# Substitutions in a minibinder against a Bet v I/Major latex protein

The site on this target, a Bet v I/Major latex protein domain-containing protein from Euphorbiaceae, posed a problem of mixed chemistry. A binder had to cover a helical face of small and hydrophobic side chains bordered by amides and charges, along with a neighbouring loop, without stranding polar groups away from water. All complexes described here were modelled, and the binding outcomes were predicted from them rather than measured.

Target sequence: MGFATYDMEISSPVPAAELFRAIVVDAETFLPKIFPQVIASHVTIEGDGGPGTIKQINSSDGKYVKERTDAIDREKFMYAYTAIEGEVLANTFEKISYEFSFGASPDGGSICKSSTKYYSISDTEIKKEEIEARKQNALAMFKVIEEYLLENPDAIN

Starting binder: MSKREAARYVLIYFVAAELLKLGNFDDYDFIRELAKEYVEEEGLDEITEEDVEKIVKIIKRMFERNR

Predicted structure:
């Protein structure tokens, strides 16, 4: 089984702890709140939030994804998870593994580093355009979350 | 969060995702027309013309923060 890795780095004026809380700690309530036309629900179906936890994200269009938590580090603001089932795999990928962390920047904001590994089904060709589109959608979601937190500085308390 | 406020963030998401795909962040008129198309297609009846103008400015600022 082969895989392709795609990395991204983006800076934000939002502090690392706030991003981590919104995107990881409070994801089940926060994400459906700000993306109600996209995310119908984000729930834990097995586990306690640590490694091995299974989450299900149900899209507003009736599709879903199941994600397994691989690692969480609340001190380093790092989270890793793997999409193991759902439309996101597109009959192209056996699984997709995501890892990201938020570091502090000198100006009071943060630097987000992410690494995504796409594990292809045996002989399936991975199209670069498809990967790029997925990166662009993820960046758009990050920018919306960032904008919301800037407009609502008390949202994560 | 109000229904109108939620619709604003969803509209920003759809427009931003499309602009990233196209690589065109500087055409104010294009961004405005794209936003209007998504309002109609997604049935975001709460969104006013004033909201669209605010959203266009937010989107341009959003990508001027670079990367």
């Amino acid at each position: 089984m082969g895989f392709a890795t795609y990395d991204m780095e983006i800076s934000s004026p939002v502090p690392a702890a706030e991003l981590f809380r919104a995107i990881v700690v409070d994801a089940e309530t926060f994400l459906p709140k700000i993306f109600p036309q996209v995310i119908a629900s984000h729930v834990t179906i097995e586990g306690d939030g640590g490694p091995g936890t299974i989450k299900q994200i149900n899209s507003s269009d009736g599709k879903y994804v199941k994600e397994r938590t691989d690692a969480i580090d609340r001190e380093k603001f790092m989270y890793a998870y793997t999409a193991i089932e759902g439309e996101v795999l597109a009959n192209t990928f056996e699984k997709i593994s995501y890892e990201f962390s938020f570091g502090a920047s000198p100006d009071g904001g943060s630097i987000c580093k992410s690494s995504t590994k796409y594990y292809s089904i045996s002989d399936t060709e991975i199209k670069k355009e498809e990967i790029e589109a997925r990166k662009q959608n993820a960046l758009a979601m990050f920018k919306v979350i960032e904008e919301y937190l800037l407009e609502n500085p008390d949202a994560i308390n | 969060m109000s229904k109108r406020e939620a619709a604003r963030y969803v509209l920003i998401y759809f427009v931003a995702a499309e602009l990233l795909k196209l690589g065109n962040f500087d055409d104010y008129d294009f961004i405005r027309e794209l936003a209007k198309e998504y309002v109609e297609e997604e049935g975001l009846d709460e969104i006013t013309e004033e909201d669209v103008e605010k959203i266009v400015k937010i989107i341009k600022r959003m990508f001027e923060r670079n990367r």

The 67-residue binder met the target mainly through its first and third helices. Each variant was made from the parent, the best design up to that point, and compared with it.

## Tyr9Trp and Met62Arg

Binder Tyr9, in helix 1, packed against target Val144, Tyr148 and Glu151 and hydrogen-bonded to Glu151 and Asn152. Binder Met62, in helix 3, lay against target Lys143 and made a backbone hydrogen bond with it. Relative to the parent, Tyr9Trp with Met62Arg was predicted to bind far worse. No reliable pose emerged. A bulkier ring or a positive charge beside Lys143 could have been responsible, and the pair was discarded.

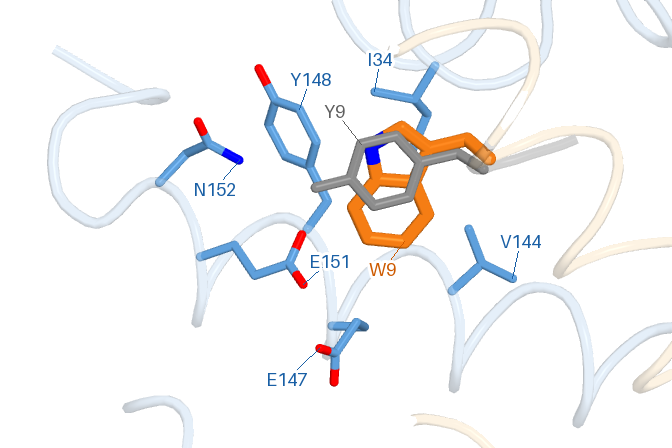
Tyr9Trp laid onto the parent's pose near target Val144, Tyr148, Glu151 and Asn152, with the old side chain gray, the new one orange and target residues blue. In every panel, a dashed line is a polar contact in that particular model; the discussion ignores those that don't recur across predictions.

## Leu44Asn and Ile58His

Binder Leu44, in a loop, grazed target Gln37, while Ile58 in helix 3 rested on target Glu147. Predicted binding under Leu44Asn and Ile58His was severely impaired. The complex could not be placed with confidence. Both substitutions removed aliphatic side chains that may have supported the binder's fold, but their effects could not be separated.

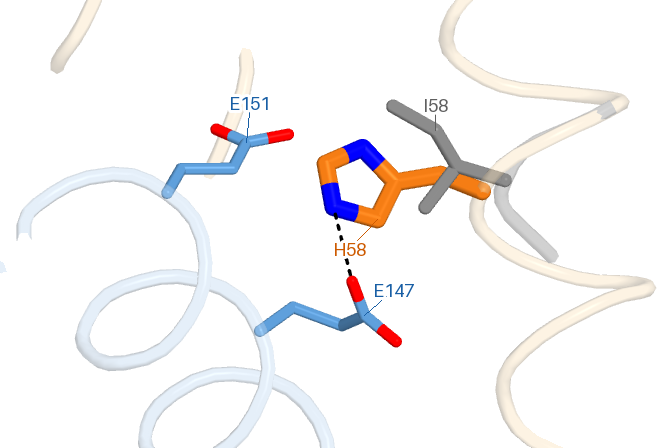
Ile58His beside target Glu147 and Glu151.

## Ile58Tyr

This substitution alone replaced the isoleucine against target Glu147. With Ile58Tyr, the binder's expected affinity fell sharply. Again there was no dependable pose, so the idea that a ring was too large here remained an inference.

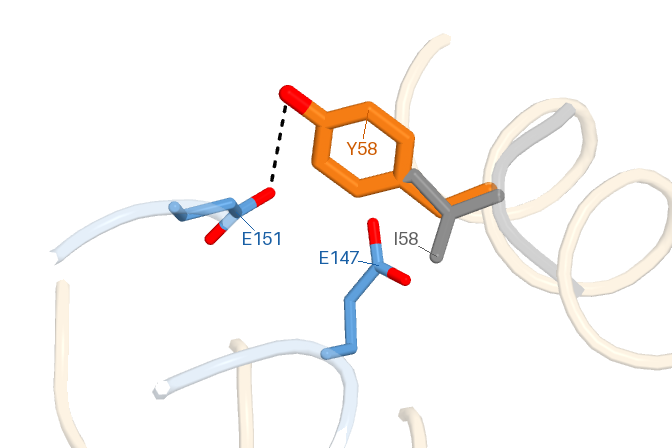
Ile58Tyr with target Glu147 and Glu151.

## Tyr9Gln

Glutamine replaced the ring that lay across target Val144, Tyr148 and Glu151. This variant was modelled as a much looser binder than the parent. Gln9 only brushed target Ile34, Val144 and Tyr148, and made neither of the tyrosine's hydrogen bonds. A new salt bridge from binder Arg61 to target Glu151 apparently could not make up for the lost packing.

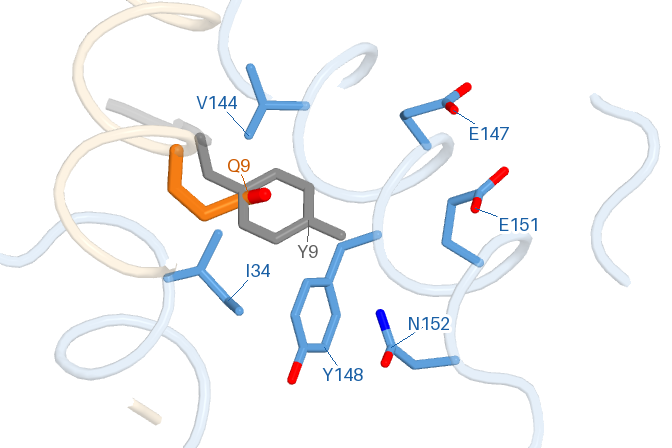
Tyr9Gln among target Ile34, Val144, Tyr148, Glu151 and Asn152.

## Asn66Arg

Binder Asn66, at the end of helix 3, made only glancing contact with target Lys143. Given Asn66Arg, modelled binding stayed about level. The arginine found no lasting partner, and binder Arg65 lost its salt bridge to target Glu147, suggesting some slack at this end. The parent was retained.

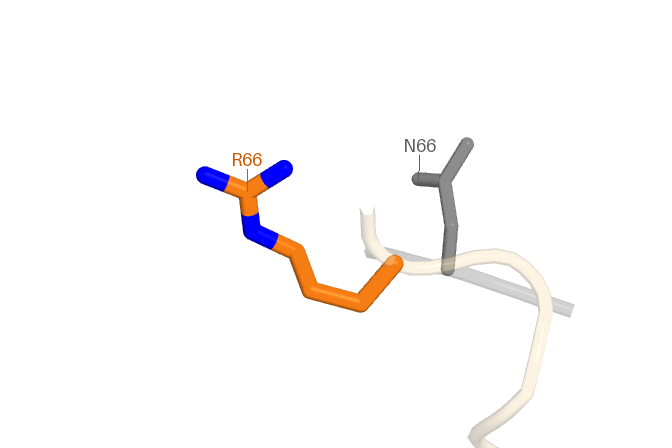
Asn66Arg, with no target residue near enough to draw.

## Glu5Lys

Binder Glu5, early in helix 1, skimmed target Tyr148 and Asn152. Relative to the parent, Glu5Lys was expected to bind about the same. Lys5 hydrogen-bonded to Asn152, but such a bond at the rim may merely replace one to water. It was not adopted.

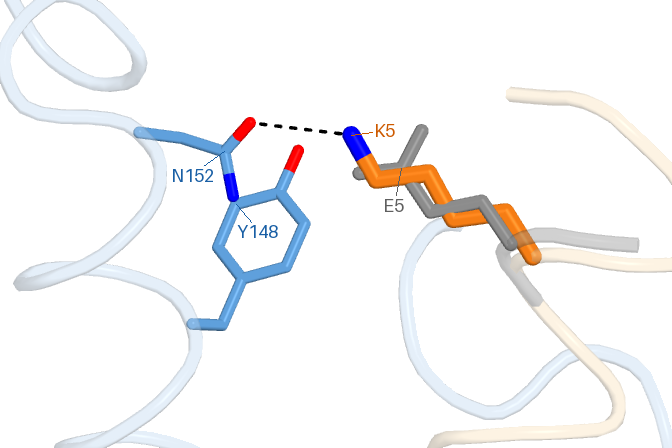
Glu5Lys near target Tyr148 and Asn152.

## Met62Trp

Tryptophan replaced the flexible methionine against target Lys143. Computed binding under Met62Trp was impaired. The indole packed on target Leu139 and Lys143, but the backbone hydrogen bond disappeared, as did binder Leu20's contact with Leu139 and Arg65's salt bridge to target Glu147. The large ring may have displaced its neighbours.

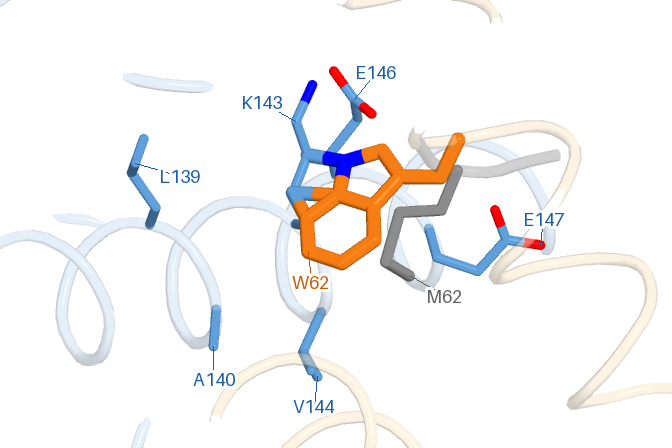
Met62Trp near target Leu139, Lys143 and Glu147.

## Leu20Glu

Binder Leu20, in helix 1, covered target Gln136, Leu139 and Ala140 and made a backbone hydrogen bond with Gln136. Carrying Leu20Glu, the binder was expected to lose affinity. Glu20 formed a salt bridge with target Lys143 but gave up the hydrogen bond and the Ala140 contact. Putting a carboxylate on a largely nonpolar patch probably cost more than the ion pair returned.

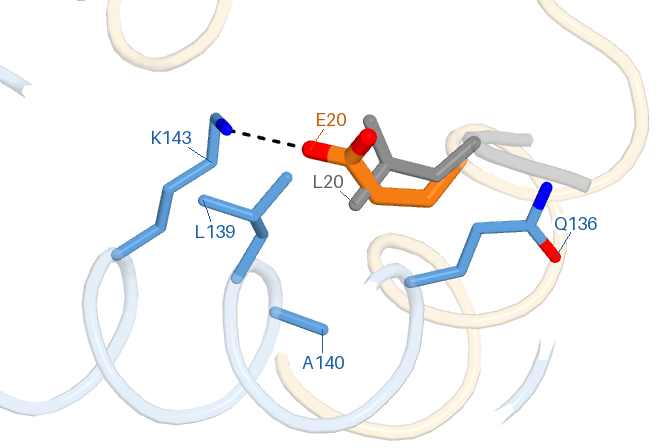
Leu20Glu with target Gln136, Leu139, Ala140 and Lys143.

## Tyr9Arg

Arginine replaced the tyrosine that packed on target Val144 and Tyr148 and bonded to Glu151 and Asn152. The variant was predicted to bind more loosely than the parent. Arg9 kept those two packing contacts, added target Ile34 and hydrogen-bonded to its backbone, but lost both original bonds. Its long chain perhaps imitated the ring better than glutamine had, though still incompletely.

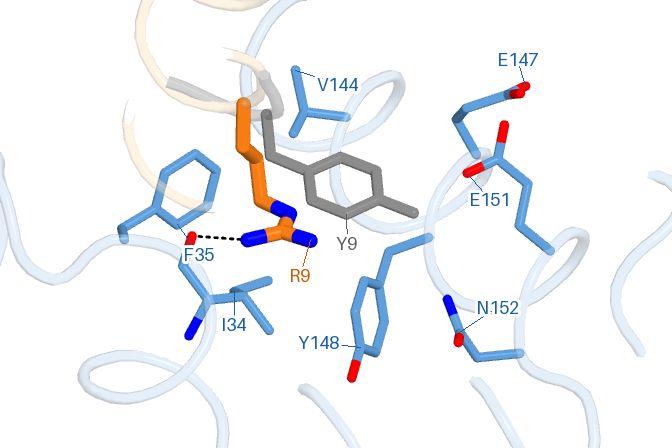
Tyr9Arg among target Ile34, Val144, Tyr148, Glu151 and Asn152.

## Val10Tyr

Binder Val10, in helix 1, sat against the target loop at Phe35, Pro36 and Gln37. Given Val10Tyr, predicted binding rose. Tyr10 packed on target Gln37 and Val38 instead, while binder Tyr9 lost its bond to target Asn152. The longer side chain may have fitted the far part of the loop better, although the contacts alone did not explain the gain. This variant became the parent.

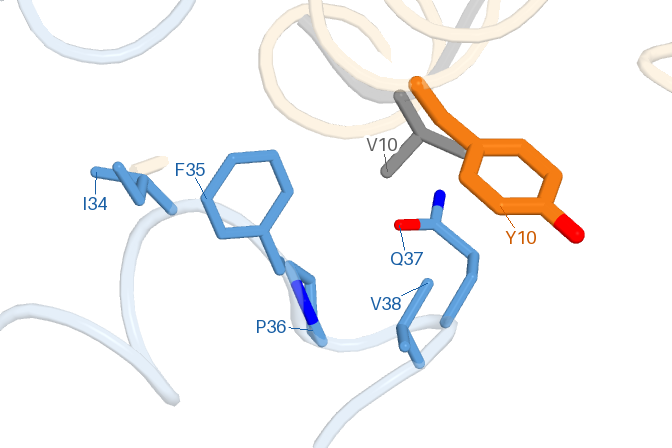
Val10Tyr along the target loop from Ile34 to Val38.

## Ala6Gln

Binder Ala6, one helical turn before Tyr10, touched target Pro36. Relative to the parent, Ala6Gln was predicted to bind better. Gln6 kept that contact, and binder Tyr9 regained its packing on target Glu151 and its bond to Asn152. Glutamine may have covered more of the proline and helped seat the helix. It was carried forward.

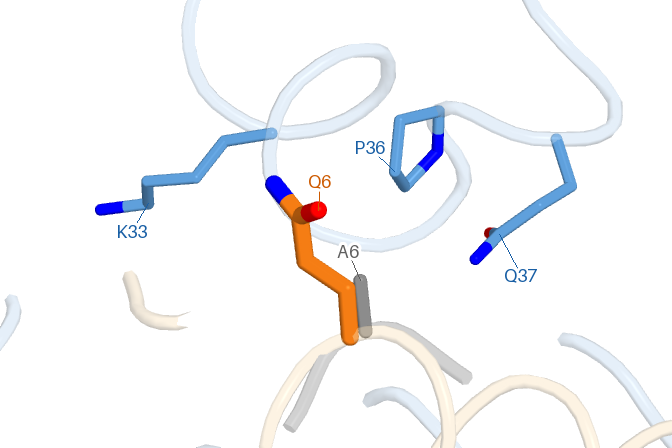
Ala6Gln near target Lys33, Pro36 and Gln37.

## Ala17Tyr and Ile58Thr

Binder Ala17, in helix 1, scarcely reached target Asn137 and Ala140, and Ile58 still rested on target Glu147. Modelled binding under Ala17Tyr and Ile58Thr was improved. Tyr17 packed on target Gln136 and Asn137 and hydrogen-bonded to the backbone of Ala133, while binder Tyr13 gained a bond to Asn137. Thr58, compact and branched like isoleucine, stayed against Glu147. Filling the space at position 17 was a plausible benefit, but neither substitution was tested alone. Both entered the parent.

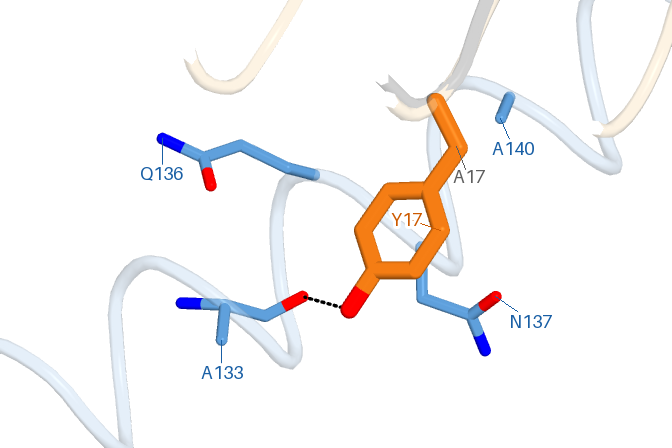
Ala17Tyr with target Ala133, Gln136, Asn137 and Ala140.

## Asn66His

In this parent, binder Asn66 hydrogen-bonded to target Lys143 and the backbone of Ser11. With Asn66His, expected affinity held roughly steady. Histidine made no persistent target contact, while binder Phe63 came to rest on Lys143. The asparagine's bonds therefore seemed dispensable, though the parent was kept.

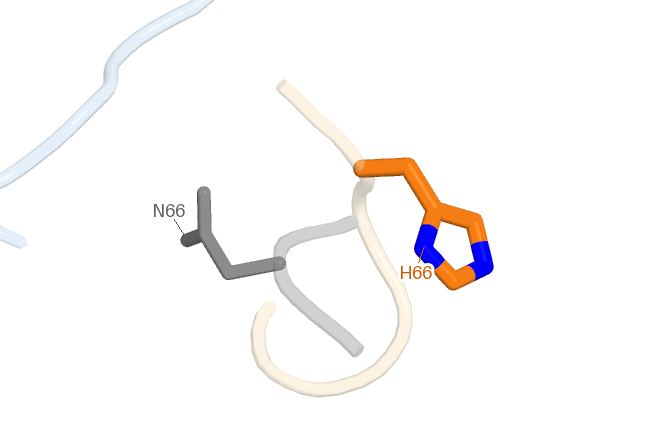
Asn66His, with the old binder laid onto the new pose and no target residue close enough to show.

## Val56Thr

Binder Val56, in helix 3, had no stable contact with the target. Val56Thr was on par with the parent in computed binding. The similarly shaped threonine also stayed off the interface, which presumably explained the indifference. Valine was retained.

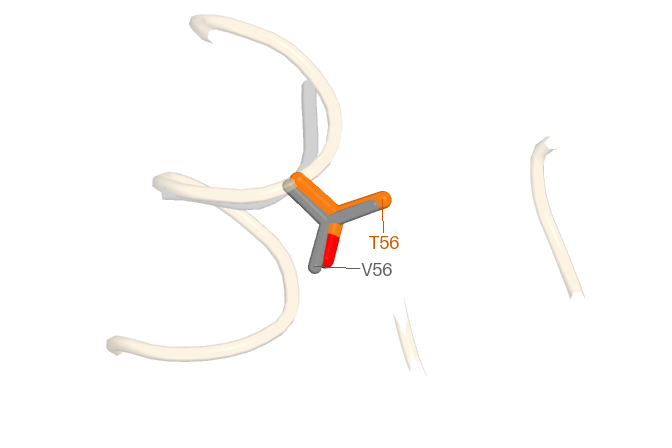
Val56Thr, with no target residue in drawing range.

## Leu20Phe

Phenylalanine replaced the leucine over target Gln136, Leu139 and Ala140. Given Leu20Phe, computed binding stayed about level. The ring kept all three contacts and reached target Lys143, but binder Tyr17 lost its bond to target Ala133. Either hydrophobic side chain seemed to suit the patch, and leucine stayed.

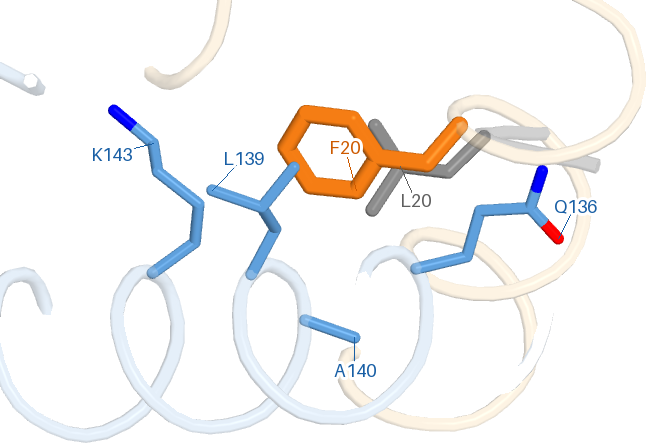
Leu20Phe over target Gln136, Leu139, Ala140 and Lys143.

## Tyr17Trp

Binder Tyr17 packed on target Gln136 and Asn137 and bonded to the Ala133 backbone. Relative to the parent, Tyr17Trp was expected to bind about as well. Trp17 lacked the hydrogen bond but extended the packing to target Ala140, possibly an even trade. It was not taken forward.

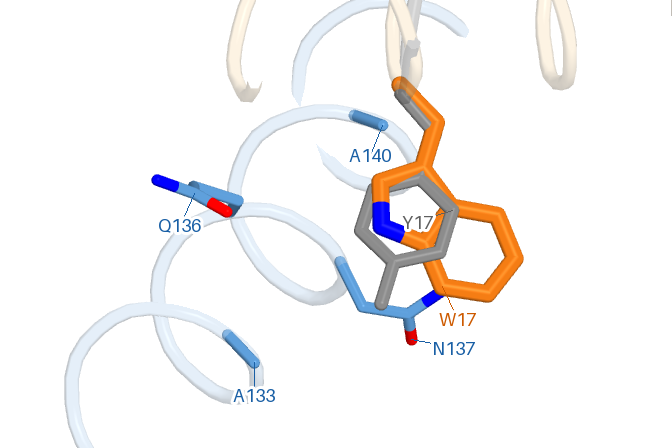
Tyr17Trp with target Ala133, Gln136, Asn137 and Ala140.

## Tyr10Leu and Tyr17Val

Binder Tyr10 lay on target Gln37 and Val38, and Tyr17 contacted target Ala133, Gln136 and Asn137. Predicted binding under Tyr10Leu and Tyr17Val was essentially preserved. Leu10 retained Gln37, Val17 packed on Asn137 and Ala140, and binder Tyr13 exchanged its Asn137 bond for packing on target Val144. Aliphatic contact apparently sufficed, at least in this combination. The parent was unchanged.

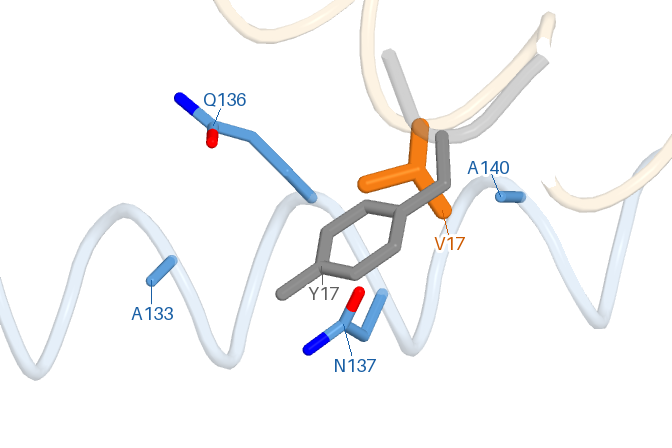
Tyr17Val near target Ala133, Gln136, Asn137 and Ala140.

## Leu20Gln

A neutral amide replaced the leucine on target Gln136, Leu139 and Ala140. With Leu20Gln, the binder's predicted affinity fell. Gln20 hydrogen-bonded to the Gln136 backbone but left Ala140, and binder Tyr17 lost its bond to target Ala133. Read alongside glutamate and phenylalanine, this suggested that hydrophobic cover mattered more here than an added polar bond. The variant was set aside.

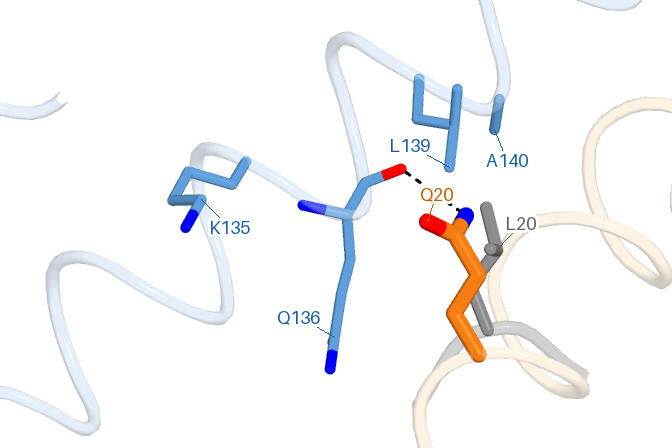
Leu20Gln near target Gln136, Leu139 and Ala140.

## The resulting design

The best design carried Ala6Gln, Val10Tyr, Ala17Tyr and Ile58Thr. Its interface was modelled with confidence, and it was predicted to bind far better than the starting design.

Final binder: MSKREQARYYLIYFVAYELLKLGNFDDYDFIRELAKEYVEEEGLDEITEEDVEKIVKTIKRMFERNR

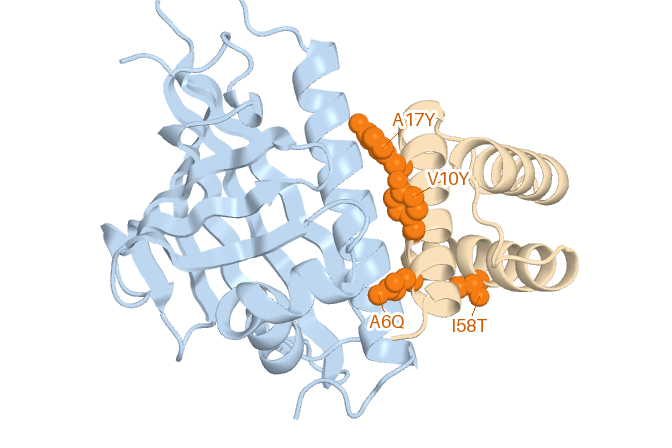
The final complex, with the target pale blue, the binder pale orange and side chains that differ from the start as orange spheres.

## What the target wanted

The predictions favored a first helix that packed along both the target helix and the adjacent loop. Binder position 9 did best with tyrosine, covering target Val144 and Tyr148 and bonding to Glu151 and Asn152. Position 20 called for a hydrophobic side chain, leucine or phenylalanine, over target Leu139 and Ala140. At the loop, glutamine beat alanine at binder position 6, and tyrosine beat valine at 10. Position 17 accepted tyrosine or tryptophan, and valine when paired with Leu10, so rings at 10 and 17 did not appear essential.

In helix 3, the models favored compact isoleucine or threonine at 58 and methionine at 62. Binder Tyr13 lay on target Ala140 and Met141, and binder Arg8, Arg61 and Arg65 paired with the target's Glu146, Glu147 and Glu151 cluster, but these four were never varied. Substitutions at binder positions 5, 56 and 66 made little difference. The predictions argued against glutamine or arginine at 9, polar or charged residues at 20, and bulky rings at 58 or 62.